The target is a glutaredoxin domain-containing protein from Triticum.

Target sequence: MVSSTNEVRRTVQERPVVVVGRPECCLAVVARHLLLRQGVNPAVLEVSYDADPATLVYALRSKDDNTKLVTDVAFPVVFVGGRLLGGLDRLITMHIAEELVPLLRQAGALWL

Starting nanobody, numbered sequentially along the chain: QVQLQESGGGLVQAGGSLRLSCTASGRTSSILLMGWFRQAPGKEREFVATVLWIDGFTDYADSVKGRFTISRDNAKNTVYLQMNSLKPEDTAVYYCAAIAIYSGRGRSASEYWGQGTQVTVSS

Backbone model:
């Protein structure tokens, strides 16, 4: 089921970890699998096939935020603690560096 | 860069079993994860099962839990899907997938797909 930008925004605000991808995106499955391995069950949302990840990320920024457009992002995009973490490459990098669990704990996705 | 060769599909009666295999070749040291997706006629491709290469951690779609088992042989770069208690709704083309990470900047993940193997479950 395809989620609207407003549904994505609400989920990012409500859930500690959100993975957003295109329908049938196997890389979103990888992101989910890596998070499950750490004991986190993320919200996984699908957006339109023709959605642009940079446009989506820009649309989700707060109204008070005048930050520049993020141009080097690809689906799946991962949000932790209501903030953009990045794409799958960022998630994998943090996993390999053993930095992912501390980030997840800081966001309230893991206990202790 | 990574090539995938599937085998083991075929025709089977409901309640039967099949075992699919998929062997990876090429730049296999970069493989993070392998798994299976399937596509039935007129339907979208769906996730079936995946295994993380480094530690063997597995994940399954709810529709196949308890009936299908994914396993790996790291020495042969091969993943298996044991499909038991097959139902007509399992009829689909099954695709092997691999996710590989290219070194250099430590970032890019690429997806690789096999050509698919037909599984047909008759009632």
């Amino acid at each position: 089921m395809v989620s609207s930008t407003n549904e994505v925004r609400r989920t990012v605000q409500e859930r500690p970890v959100v993975v957003v991808g295109r329908p049938e995106c196997c890389l979103a499955v990888v992101a989910r699998h890596l998070l499950l391995r750490q004991g986190v069950n993320p919200a996984v949302l699908e957006v339109s096939y023709d959605a642009d990840p940079a446009t989506l990320v820009y649309a989700l920024r707060s109204k008070d935020d005048n930050t520049k457009l993020v141009t080097d992002v690809a689906f799946p995009v991962v949000f932790v603690g209501g903030r953009l973490l990045g794409g799958l490459d960022r998630l994998i990098t943090m996993h390999i560096a053993e930095e992912l669990v501390p980030l997840l704990r800081q966001a309230g996705a893991l206990w202790l | 860069q990574v090539q995938l060769q599937e085998s083991g599909g075929g025709l089977v009666q409901a309640g039967g079993s099949l075992r699919l295999s998929c062997t990876a070749s090429g730049r296999t040291s970069s493989i993070l994860l392998m798994g299976w997706f399937r596509q039935a006629p007129g339907k979208e491709r769906e996730f079936v099962a995946t295994v993380l290469w480094i530690d063997g951690f597995t994940d399954y779609a709810d529709s196949v839990k308890g009936r299908f088992t994914i396993s790996r042989d790291n020495a042969k770069n091969t993943v298996y899907l044991q499909m038991n208690s097959l139902k007509p709704e399992d009829t689909a083309v099954y695709y092997c997938a691999a996710i590989a990470i290219y070194s250099g900047r430590g970032r890019s993940a690429s997806e690789y797909w096999g050509q698919g193997t037909q599984v047909t479950v008759s009632s």

All structures and effects described here come from computational prediction, not from measurement.

The first variant combines L33N in CDR1, where leucine rests against target V30 and H33, with R107G in CDR3, where arginine grazes target D89. Following these mutations, the complex shows severely impaired predicted binding, and the starting design remains the current lead. No reliable binding mode emerges, and the two effects cannot be separated.

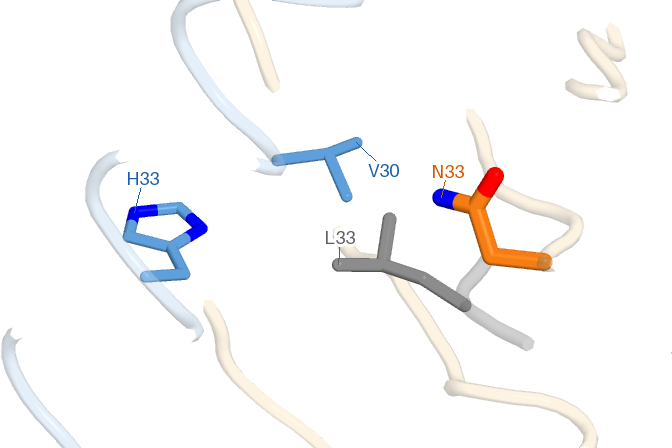
Binder mutation L33N near target V30 and H33, with the old side chain gray, the new one orange and target residues blue. In every panel, a dashed line is a polar contact in that particular model; a bond that most other predictions lack is treated as absent in the text.

In CDR2, T50R replaces a threonine hydrogen-bonded to target H33, while D55N neutralizes an aspartate salt-bridged to target R37. With both in place, the binder is predicted to underperform the current lead by a wide margin and cannot be placed with confidence. Crowding by arginine and loss of the charge pair are both plausible causes.

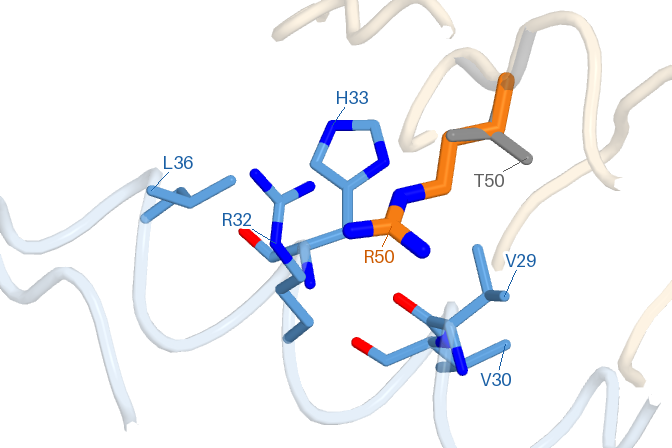
T50R, laid onto the earlier design's pose, with target V29, V30, R32, H33 and L36.

L33S, on its own, changes the leucine that meets target V30 and H33. It leaves the nanobody a much weaker binder in the prediction, again without a dependable pose. A small polar side chain probably cannot cover this patch of the target helix.

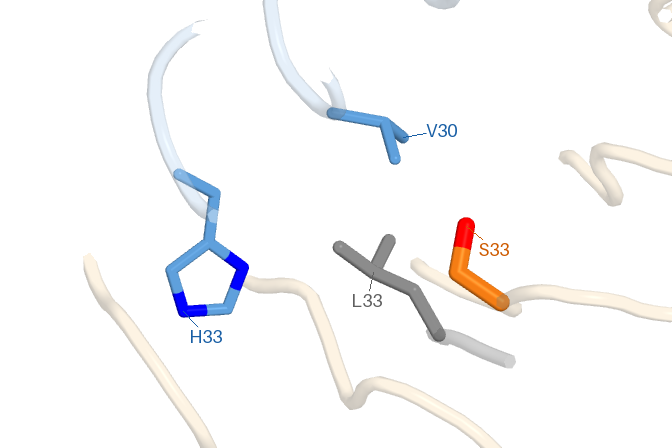
L33S beside target V30 and H33.

R107Y exchanges the arginine at the edge of target D89 for an aromatic residue. The complex shows improved predicted binding, and this variant becomes the current lead. Tyrosine lies against target I92, T93 and I96, while binder L32 gains target L34. The largely nonpolar helical surface appears to suit a ring better than a charged group.

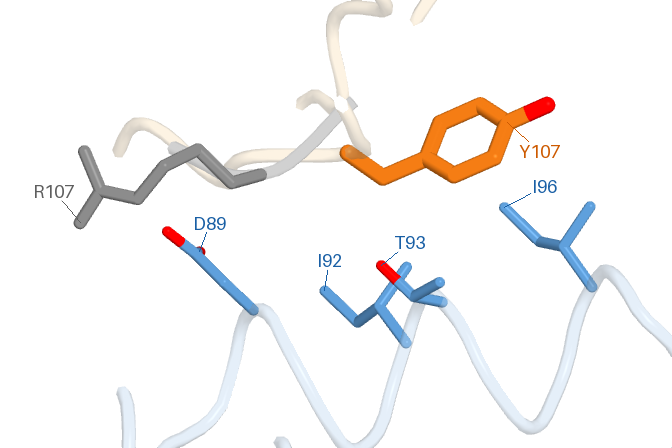
R107Y with target D89, I92, T93 and I96.

V51A shortens a CDR2 valine that only brushes target H33. The binder is predicted to underperform the current lead, so valine stays. Alanine makes the same marginal contact, leaving the loss unexplained by the interface; valine may instead support the nanobody's own structure.

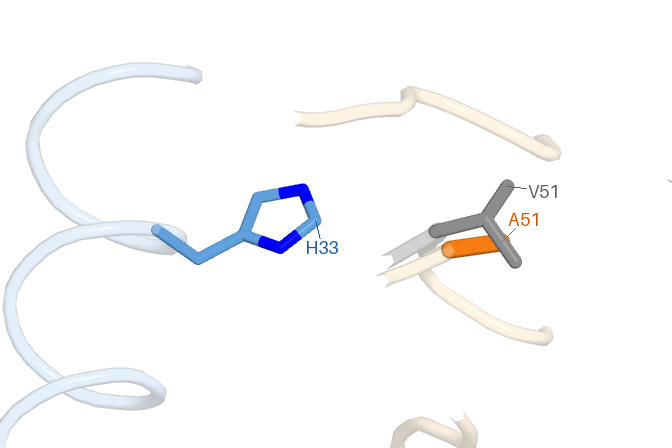
V51A near target H33.

E111M replaces a CDR3 glutamate lying just within reach of target C26 and L27. It leaves the nanobody about as good a binder in the model and is not carried forward. Methionine settles against both residues, but the pose shifts, and binder L33 and T50 lose their interactions with target H33. Gains and losses seem to cancel.

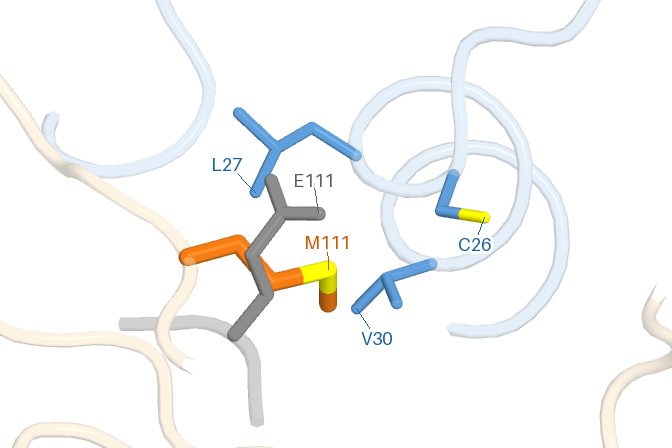
E111M with target C26, L27 and V30.

L33W enlarges the leucine over target V30 and H33, and A109H replaces a CDR3 alanine whose backbone hydrogen-bonds to target D89. Following this pair, the complex shows improved predicted binding, making it the current lead. Tryptophan keeps the leucine's partners and hydrogen-bonds to target H33. Histidine retains the backbone bond, adds another to target D89 and reaches target L27 and L88. Each ring offers both surface and a polar group, so either could be responsible.

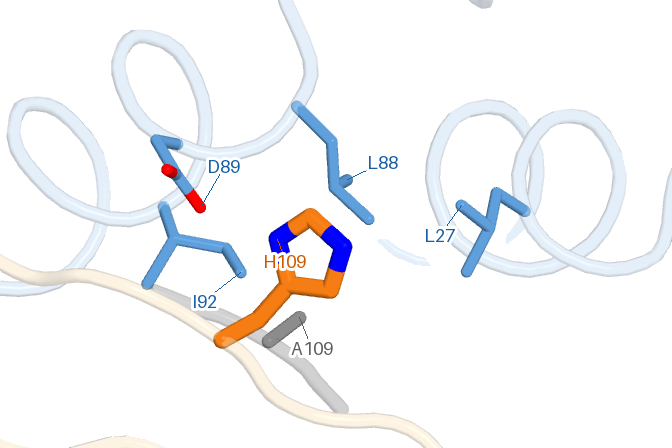
A109H among target L27, L88, D89 and I92.

The next variant carries L52T, at a CDR2 leucine touching target H33, L34 and R37; D55E, at the salt bridge to target R37; and G106Y, at a CDR3 glycine skimming target T93. The binder is predicted to fall far short of the current lead, and no trustworthy pose is found. Lost nonpolar surface, a displaced charge or a stiffer loop could each contribute.

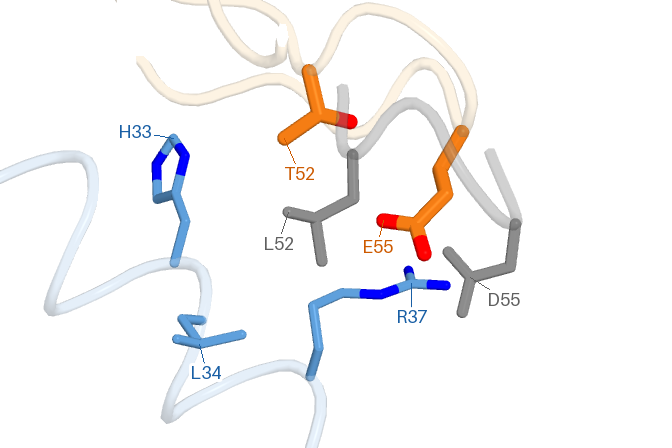
L52T and D55E with target H33, L34 and R37.

T50N alters the threonine bonded to target H33, while Y107G removes the tyrosine that covers target T93 and I96 and bonds to T93 through its backbone. Together they leave predicted binding about equal, and neither is kept. Asparagine preserves the bond to target H33 and lies against it. Glycine makes little contact, but binder G106 takes over the backbone bond to target T93. These adjustments may offset the missing ring.

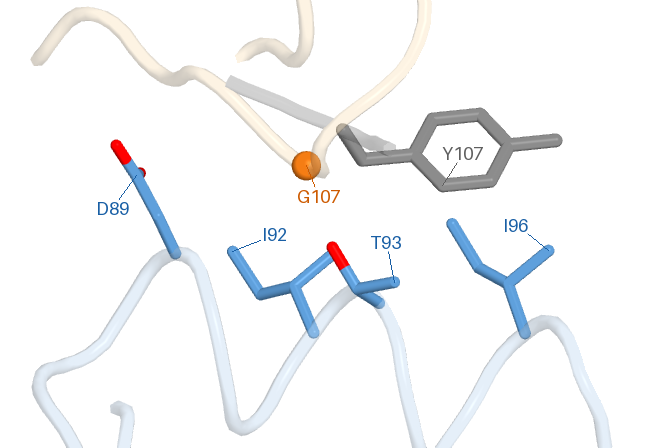
Y107G with target D89, I92, T93 and I96.

L32W in CDR1 and I101V in CDR3 change residues that both touch target I92, and the accompanying D59Y in CDR2 replaces an aspartate that contacts target H33 and forms a salt bridge with target R32. The complex shows improved predicted binding, and the variant becomes the current lead. Binder W32 spans target I92, H95 and I96, and V101 stays on I92. Binder Y59 covers target V29, R32, H33 and L36, hydrogen-bonding to R32. Broader coverage plausibly outweighs the lost salt bridge and the hydrogen bonds that binder W33 and T50 no longer make to target H33, although no mutation can be credited alone.

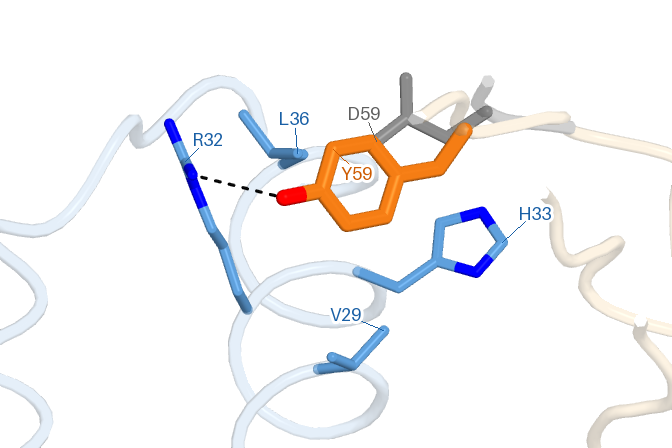
D59Y with target V29, R32, H33 and L36.

W33Y replaces the tryptophan now bridging target V30, H33 and I92, together with T50N and L52F at residues touching target H33 and R37, respectively. The binder is predicted to underperform the current lead badly. Asparagine bonds to target H33 and phenylalanine reaches it, but tyrosine retains only target V30, and binder F57 loses its backbone bond to target H33. Since T50N was tolerated in an earlier combination, suspicion falls more on the other two.

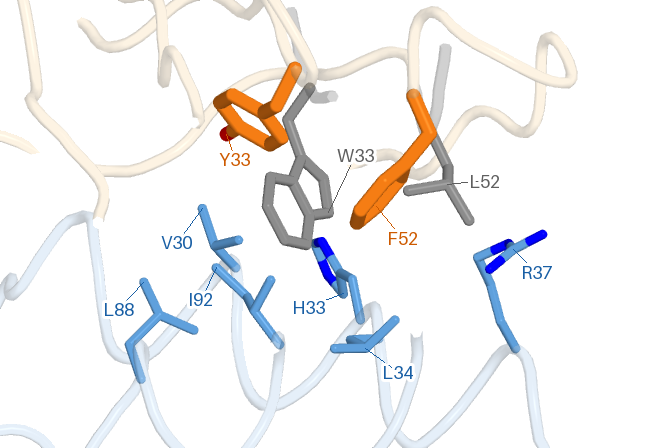
W33Y and L52F with target V30, H33, L34, R37, L88 and I92.

F57L changes a CDR2 phenylalanine that lies across target H33, L36 and R37 and bonds to H33 through its backbone. It leaves the nanobody a far weaker predicted binder. Leucine keeps the backbone bond, but its side chain reaches only target R37, suggesting that the ring's breadth matters.

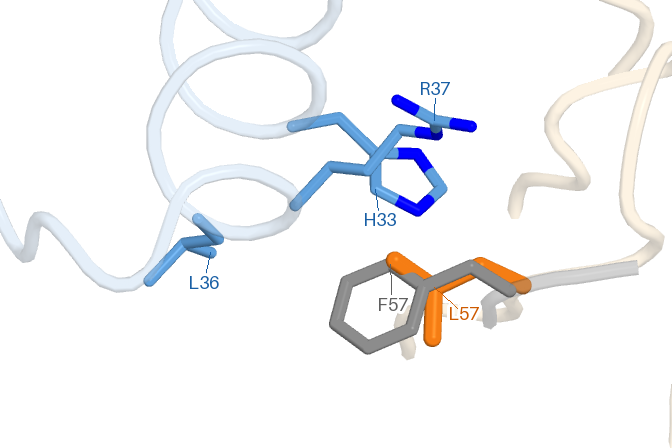
F57L with target H33, L36 and R37.

Y59F removes the hydroxyl from the tyrosine bonded to target R32, V101I enlarges the valine on target I92, and Y107K replaces the ring on target T93 and I96. The complex shows sharply impaired predicted binding. Phenylalanine loses target V29 and R32, and lysine merely grazes target D89. Isoleucine gains target I96, but binder W32 loses both that residue and target H95. Any of these losses could matter.

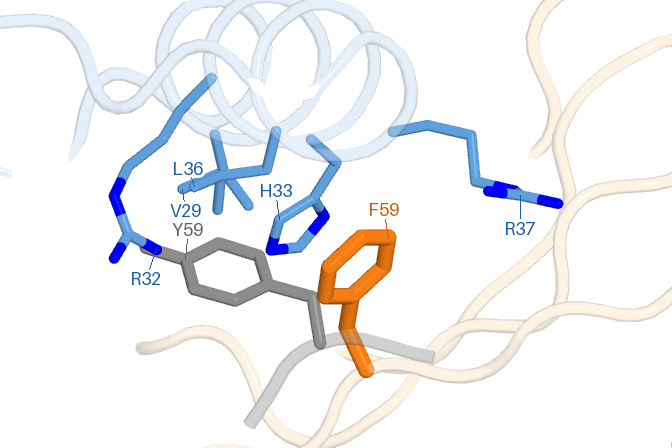
Y59F with target V29, R32, H33, L36 and R37.

T50Y puts a large ring in place of the threonine next to target H33. With it, the binder is predicted to trail the current lead by a long way. Tyrosine still touches target H33, but binder W33 no longer does, and binder W32 loses target H95 and I96. The extra bulk probably displaces these neighbors.

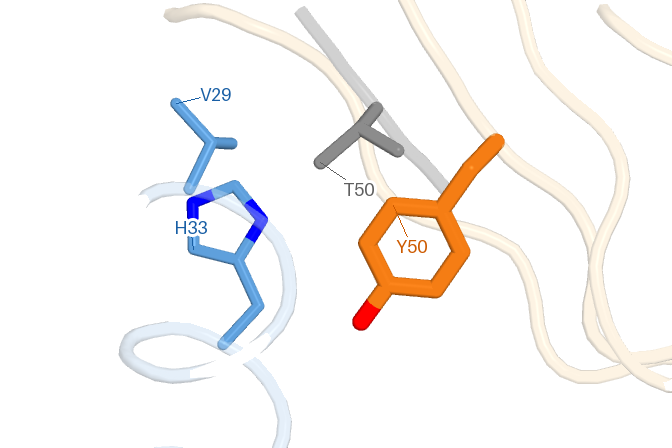
T50Y with target V29 and H33.

W33L and H109A restore the starting residues where tryptophan meets target V30, H33 and I92 and histidine meets target L27, L88 and D89. They come with I54P, at a CDR2 position without a steady target contact. The combination leaves the nanobody a much weaker binder in the model. Leucine holds only target V30, while alanine gives up target L27 and the side-chain bond to target D89. This fits a role for the two rings, though proline might also distort CDR2.

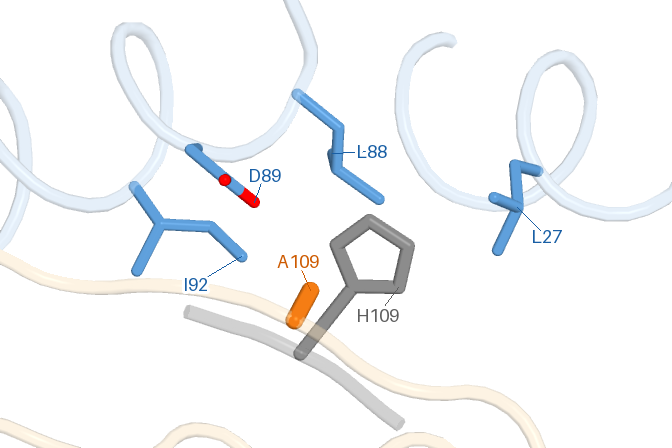
H109A with target L27, L88, D89 and I92.

Y107R returns arginine to the position covering target T93 and I96. Following this mutation, the complex shows greatly impaired predicted binding. Arginine abandons both residues and scarcely reaches target D89, forming no salt bridge. The charge apparently finds no useful partner here.

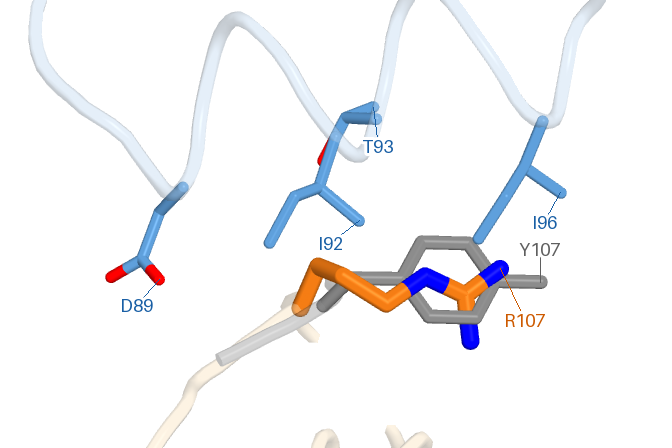
Y107R with target D89, I92, T93 and I96.

Y107L substitutes an aliphatic side chain for the same tyrosine on target T93 and I96. The binder is predicted to roughly match the current lead, which is retained. Leucine rests on target D89 and I92 instead, and binder H109 loses its backbone bond to target D89. Alongside the glycine, lysine and arginine variants, this suggests that avoiding a long, positively charged side chain matters more than having a ring.

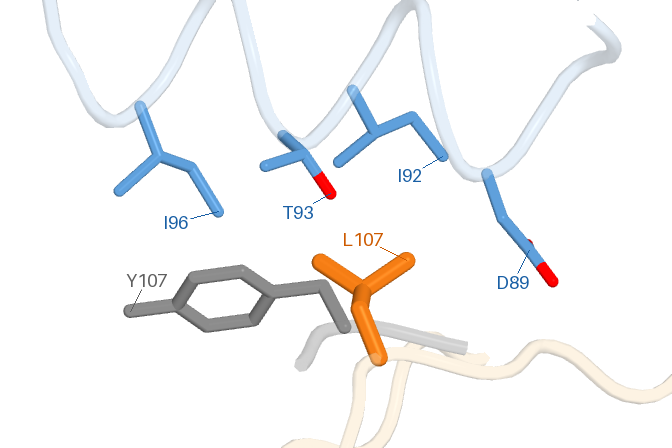
Y107L with target D89, I92, T93 and I96.

The best design overall carries L32W, L33W, D59Y, I101V, R107Y and A109H. It has a confidently modelled interface and is predicted to bind far better than the starting nanobody.

Final sequence: QVQLQESGGGLVQAGGSLRLSCTASGRTSSIWWMGWFRQAPGKEREFVATVLWIDGFTYYADSVKGRFTISRDNAKNTVYLQMNSLKPEDTAVYYCAAIAVYSGRGYSHSEYWGQGTQVTVSS

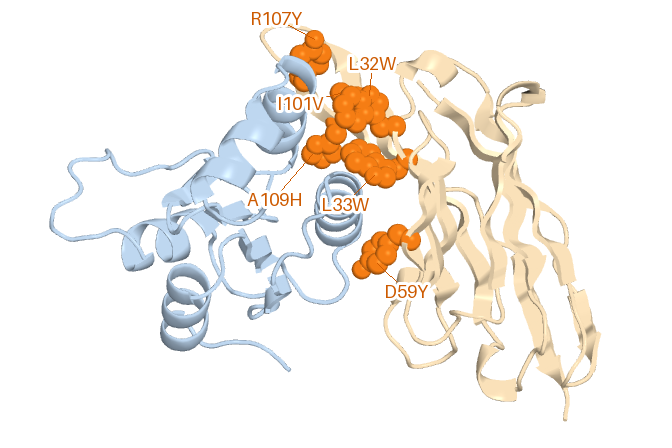
The final complex, with the target pale blue, the binder pale orange and side chains that differ from the start as orange spheres.

For this target, the predictions favor broad side chains covering two helical patches. On the patch from target V29 to R37, they favor phenylalanine at binder position 57, a large hydrophobic residue at 33 and a compact one at 50. Binder Y59 hydrogen-bonds to target R32, while L52 and the salt-bridging D55 engage target R37, although none of these three is tested alone.

On the patch from target L88 to I96, the predictions favor tyrosine or leucine at binder position 107. Tryptophan at 32 and histidine at 109, the latter bonded to target D89, are supported as parts of combinations. The substitutions to avoid are small polar residues at binder position 33, bulk at 50, alanine at 51, leucine at 57 and arginine, or probably lysine, at 107.